The target is a Holliday junction resolvase from the Rudiviridae, a kind of enzyme that cuts four-way DNA junctions. Its site is a largely nonpolar patch of strands, bordered by helices and loops.

Target sequence: MKNFRASGKYYEYKALDFLKQNGFFALRIPVSGTGKQPLPDIIAVRENTIYPIEVKSTSKNRIVIDDFQINKLFEFCKILSFCNCKPAILVFFKKYKNVILQEVYRNERTEIYFKK

Starting binder, a 71-residue miniprotein: DERNRRRFRKIFSALFDDYERLVREDGNDAFARRLRRLRRWLRNPMTTEELREIIRALMEIDAAEERRRRR

Structure prediction before any mutation:
Amino acid sequence: MKNFRASGKYYEYKALDFLKQNGFFALRIPVSGTGKQPLPDIIAVRENTIYPIEVKSTSKNRIVIDDFQINKLFEFCKILSFCNCKPAILVFFKKYKNVILQEVYRNERTEIYFKK
Amino acid sequence: DERNRRRFRKIFSALFDDYERLVREDGNDAFARRLRRLRRWLRNPMTTEELREIIRALMEIDAAEERRRRR
């Protein structure tokens, strides 16, 4: 198995480190063999809530996540309807060396920005 | 709803298959027994707490694998 930089998934591994430092249990979801399922990049848990998380990185101070990517997280929470499940996006703002974890409350196109 | 339960079982069964393979390759019998016990929870309705315990167990396997690779 390659280290955390293998396969170009560097920011997903950085996300795991960030989440664990902030009190989450977290796993990467492998993408193989499940192309028909709405799989998030990461499943995380803190307290009594499950968070399907998409990981993004940008050199800008804002990023837009398309409605179909947001819908993927909401569909995953439907699969976990027996749980408290809250979709979230984790964005690495590379130029500013900052990271934001933001819950998504509505199943629609979402913009996340870093104020500085 | 029954479709979503089938999807849940399919996703998590595949995840357990991957981790059981890893644990078997490492020869860690304690993790293997724990995974077999936890996989049985997929048969029945599950709570958030039970899913949390599954995720924690898998994360512990990831941590053990990470330490092994650093040697």

All structures here are predicted, and each effect comes from comparing modelled interfaces, not from experiment.

At the start, the binder's first helix lies against target Q37 to L39 and I79 to F82. Its third helix crosses the strands carrying target F25, L27, I43, V45 and I50.

The first candidate combines N4A, R7Q and F8L and is predicted to diminish binding sharply. All three original side chains touch target I79, while R7 also hydrogen-bonds to target Q37 and F8 reaches L80 and F82. Shrinking them together may undermine that anchor, but the new complex is too uncertain to interpret.

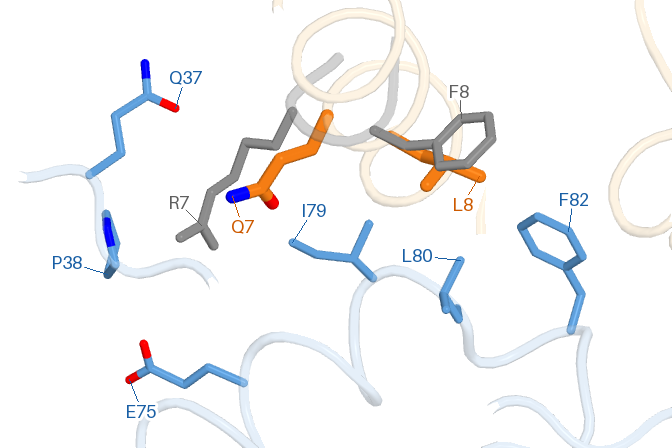
R7Q and F8L near target Q37, I79, L80 and F82, with old side chains gray, new ones orange and target residues blue. In every panel, a dashed line is a polar contact in that particular model; the discussion ignores those that don't recur across predictions.

D1N, I55Y and L58F, again made on the starting design, are also predicted to diminish binding greatly. D1 has no lasting partner, but I55 sits among target F25, L27, I43 and V45, and L58 rests on L27. Aromatic rings may be too bulky here, though no reliable placement emerges to show it.

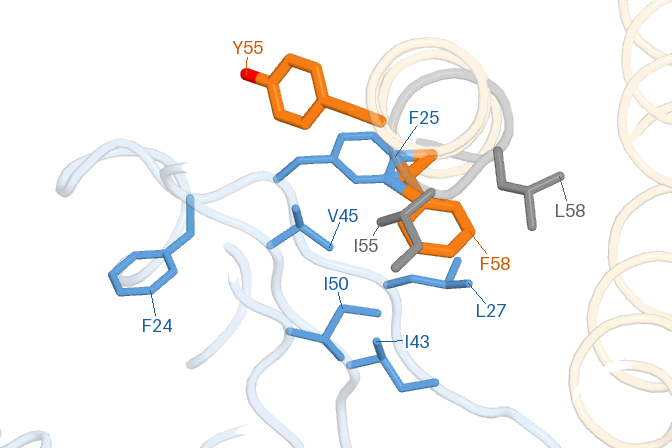
I55Y and L58F with target F25, L27, I43 and V45.

Together, T48F, M59A and A63E are predicted to boost binding, and this becomes the best design so far. Binder F48 gives up threonine's hydrogen bond to the target N84 backbone but offers a broader nonpolar face to target N48, I50 and C83. A59 touches target A26 where methionine reached K20 and F25, and E63 brings a complementary charge to K20. Binder Y19 and D62 also gain hydrogen bonds to the target R28 backbone. No single replacement can take the credit.

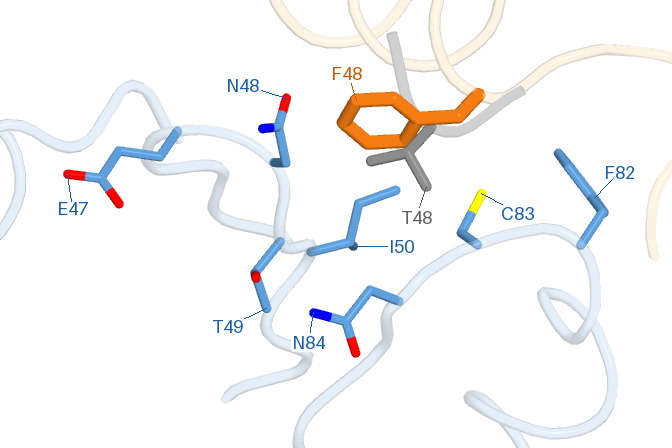
T48F with target N48, I50, C83 and N84.

On this new background, F8A is predicted to diminish binding. Alanine keeps target F82 but loses I79 and L80, and neighbouring binder R7 lets go of target Q37, P38 and E75. The ring probably both covers this nonpolar patch and steadies the helix, and new contacts elsewhere do not compensate.

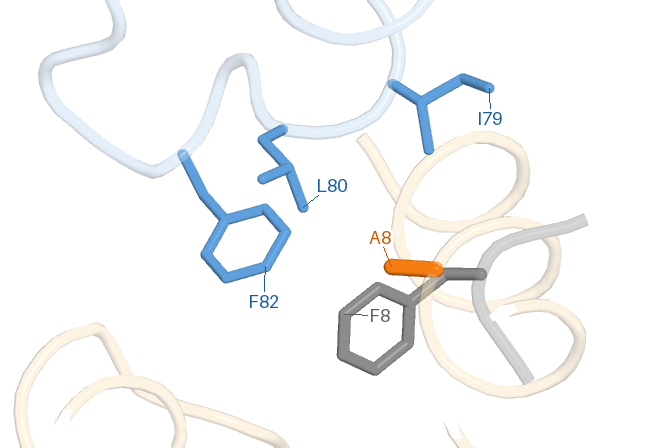
F8A with target I79, L80 and F82.

E66Q leaves predicted binding essentially unchanged. Glutamine settles against target Y13, which glutamate only grazed, while binder Y19 gains target L27 and binder R7 loses its hydrogen bond to Q37. These shifts may offset one another, and E66 stays.

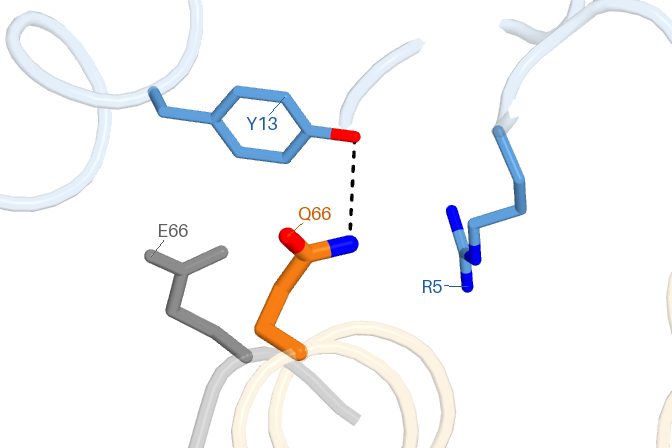
E66Q with target R5 and Y13.

D18Y is predicted to boost binding and is carried forward into the best design so far. Aspartate hardly reached target F4 and P30, whereas tyrosine lies against P30, and aromatic rings make good partners for proline. Binder L15 now meets P30 too, and Y19 and A59 meet target L27, although I55 loses L27 and D62 loses its bond to the R28 backbone. The gain plausibly comes from better nonpolar coverage around the proline.

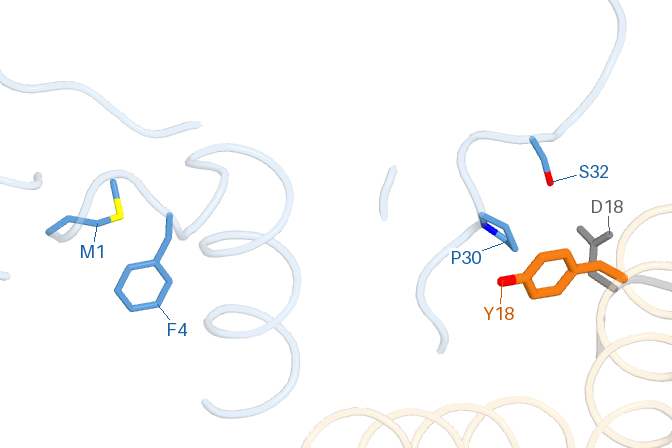
D18Y with target F4, P30 and S32.

With R5Q, predicted binding holds level. Neither side chain engages the target consistently, so there is little to gain or lose, and the binder keeps R5.

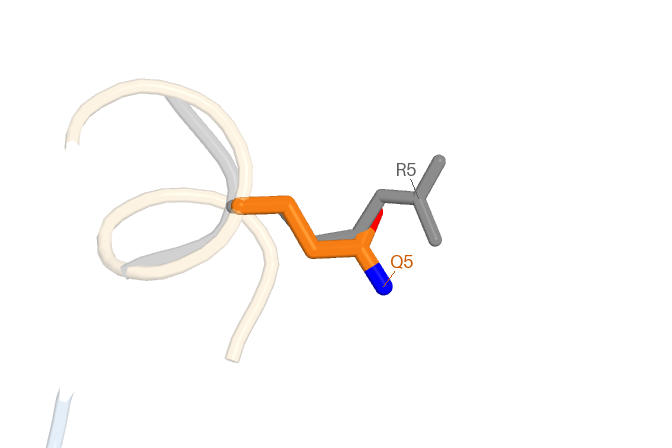
R5Q, with no target residue near enough to draw.

E66Q, tried again with Y18 in place, makes no appreciable difference to the prediction. Binder E66 now both touches and hydrogen-bonds to target Y13, and glutamine does the same. The charge seems dispensable, but the replacement is not adopted.

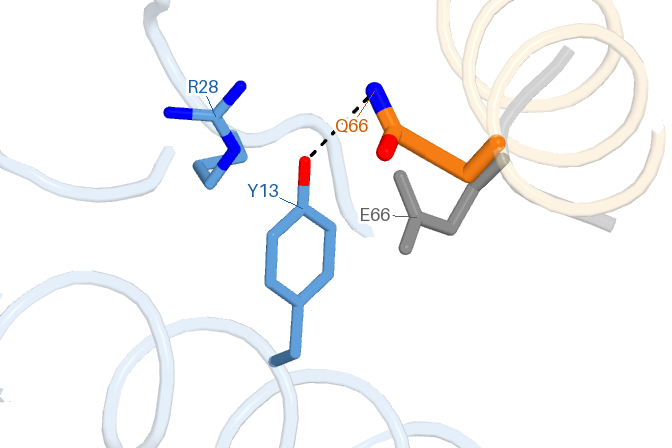
E66Q with target Y13 and R28.

E20D is likewise neutral for predicted binding and is set aside. It shortens an acidic side chain on the first helix, and neither version has a regular partner on the target.

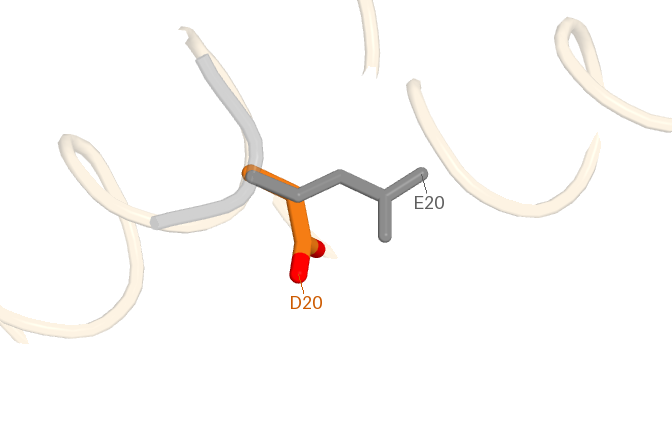
E20D, with no target residue close by.

M46F, in the loop before the third helix, is predicted to diminish binding. Both side chains touch target F82, but binder F8 now loses F82 and binder R52 loses its hydrogen bond to the target E47 backbone. Binder N4 gains one to the K78 backbone. A rigid ring may compete with F8 where flexible methionine shares the space.

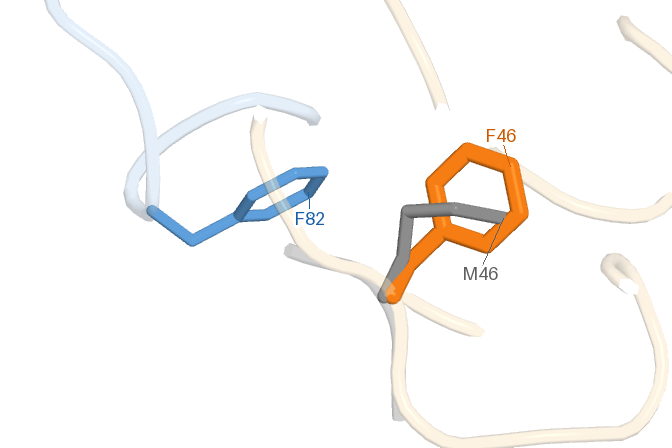
M46F with target F82.

The candidate carrying R43D, N44G and E49D is predicted to bind about as well as the best design so far, which stands. These binder positions stay clear of the target before and after, which probably explains why even a charge reversal is tolerated.

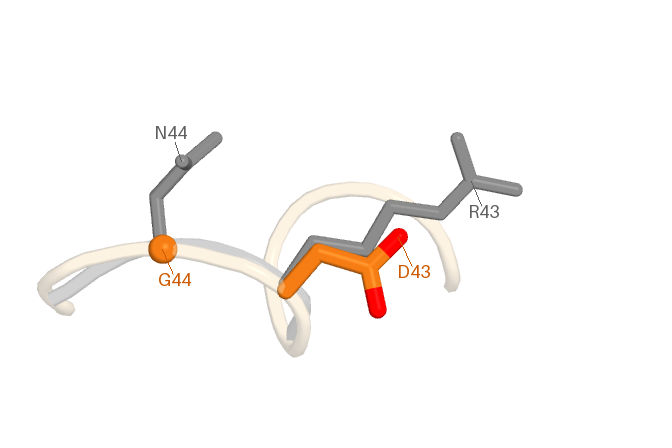
R43D and N44G, with no target residue in drawing range.

E66D has no clear effect on predicted binding and is not kept. The shorter aspartate still touches target Y13 but no longer hydrogen-bonds to it, suggesting that this bond contributes little.

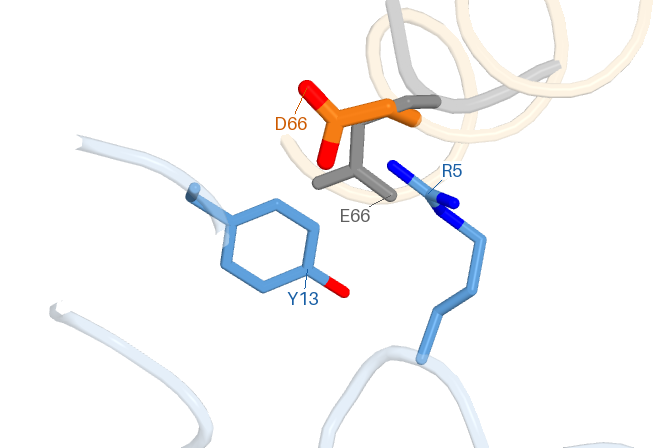
E66D with target R5 and Y13.

Combining T47I, F48E and L51Y is predicted to diminish binding. Binder position 47 loses a marginal contact with target F82. E48 keeps target C83 and hydrogen-bonds to the N84 backbone but leaves N48 and I50, while Y51 keeps L80 and trades I50 and F82 for C83. Binder F8 and M46 also lose F82. Uncovering these nonpolar target residues is a likely cost, though it cannot be assigned to one replacement.

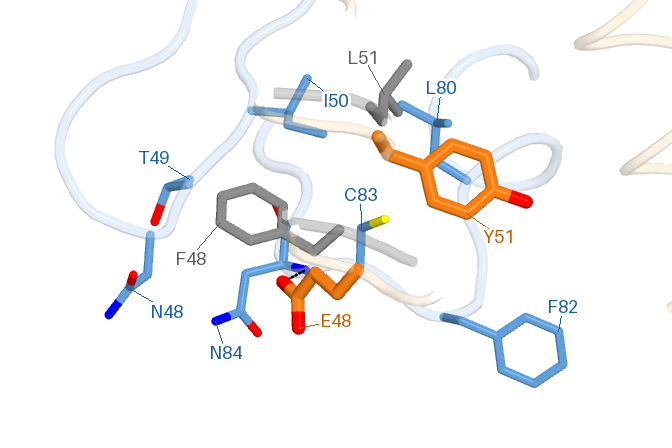
F48E and L51Y with target I50, L80, F82, C83 and N84.

A steep fall in predicted binding follows Y18E, F48I and A59E. Binder E18 nearly loses target P30, whereas I48 keeps the partners phenylalanine had. E59 leaves target L27 for K20 and F25 and hydrogen-bonds to the A26 backbone, and the salt bridge from binder R7 to target E75 disappears. Putting charges where nonpolar contacts were is a reasonable suspect.

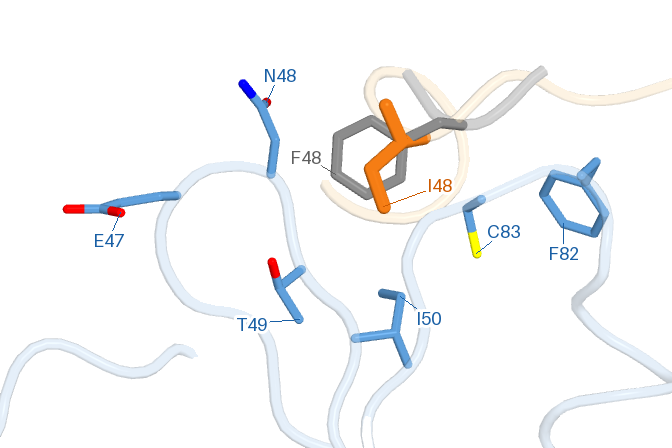
F48I with target N48, I50 and C83.

L15E alone is predicted to diminish binding severely. Leucine covers target I29 and P30, while glutamate retains only I29. The loss probably reflects more than that missing contact, since holding a carboxylate against a nonpolar surface means stripping away its water with little in return.

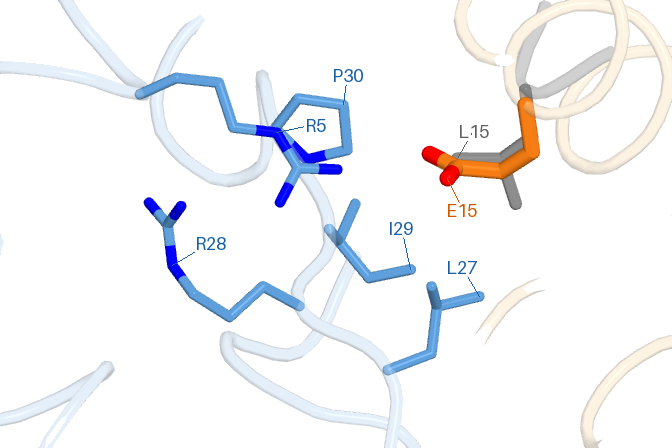
L15E with target L27, I29 and P30.

R7Q, L51N and E63M together are predicted to diminish binding heavily. Binder Q7 keeps target I79 but loses P38, the Q37 hydrogen bond and the E75 salt bridge. Polar N51 touches target I50 and C83 but abandons L80 and F82, and M63 cannot replace the salt bridge to target K20. Charge pairing and nonpolar contact suffer at once, so their shares are unknown.

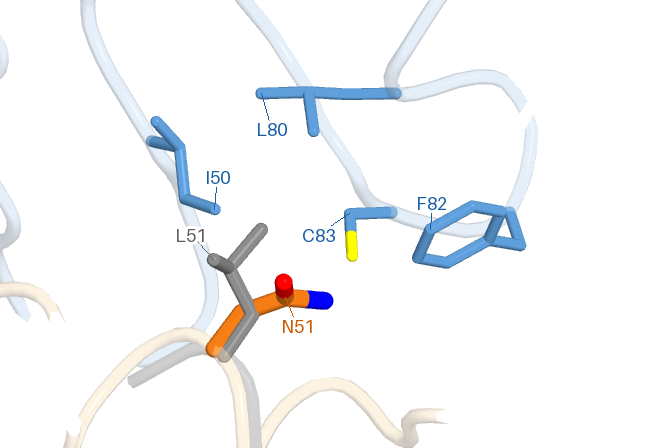
L51N with target I50, L80, F82 and C83.

F8A, L15I and Y18E bring a large drop in predicted binding. Binder A8 again keeps only target F82, I15 holds I29 but exchanges P30 for L39, and E18 touches P30 and V31 without a ring to lay against them. Binder R7 also loses target E75. F8A was unfavourable by itself, and the changes around P30 may deepen the loss.

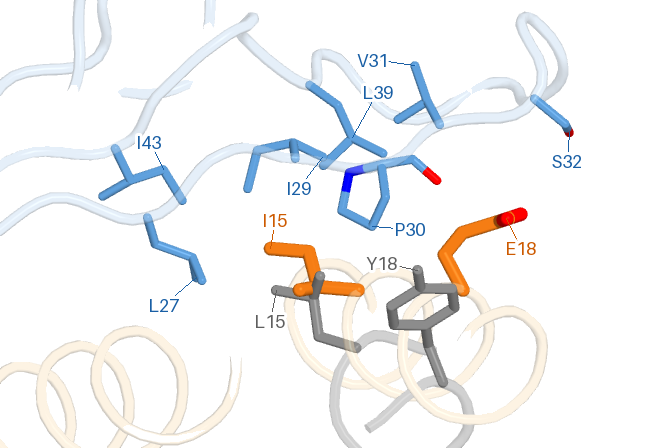
L15I and Y18E with target I29, P30, V31 and L39.

R56W leaves predicted binding much as it was, and the binder keeps R56. Tryptophan rests on target F25 as arginine did, while binder R52 loses its bond to the target E47 backbone. Either side chain seems able to cover F25.

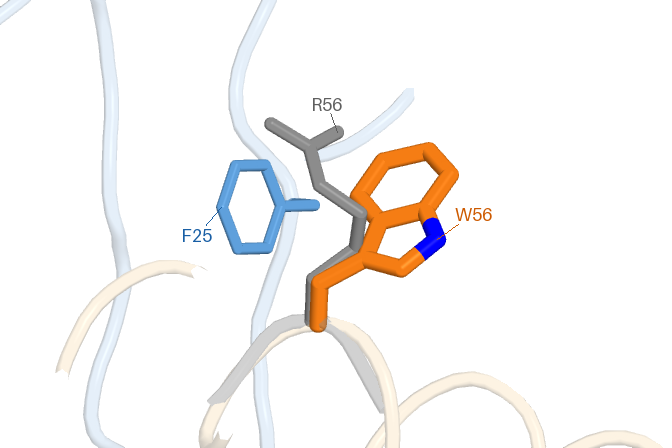
R56W with target F25.

The best design overall carries T48F, M59A, A63E and D18Y. It has a confidently modelled interface and is predicted to bind better than the starting design.

Final sequence: DERNRRRFRKIFSALFDYYERLVREDGNDAFARRLRRLRRWLRNPMTFEELREIIRALAEIDEAEERRRRR

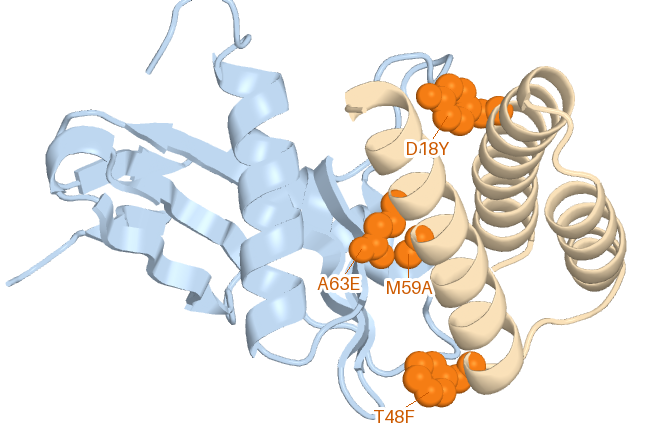
The final complex, with the target pale blue, the binder pale orange and side chains that differ from the start as orange spheres.

Against this target, the predictions favor nonpolar coverage of neighbouring patches. Single replacements give the clearest evidence: a large aromatic at binder position 8 for target I79, L80 and F82, leucine at 15 for target I29 and P30, tyrosine at 18 for P30, and flexible methionine at 46 beside F82. Combined replacements suggest, less firmly, a nonpolar side chain at binder 48 and leucine at 51 over target I50, aliphatic I55 and L58 on the strands, and a small residue at 59.

Around these patches, the favored design pairs binder R7 with target E75, D62 with R28 and E63 with K20, though none of these salt bridges is tested alone. Binder positions 5, 20, 43, 44, 49, 56 and 66 tolerate the replacements tried. The predictions argue against shrinking F8, crowding target F82 with a ring at binder 46, and placing charged or small polar side chains on the nonpolar patches, most clearly at binder position 15.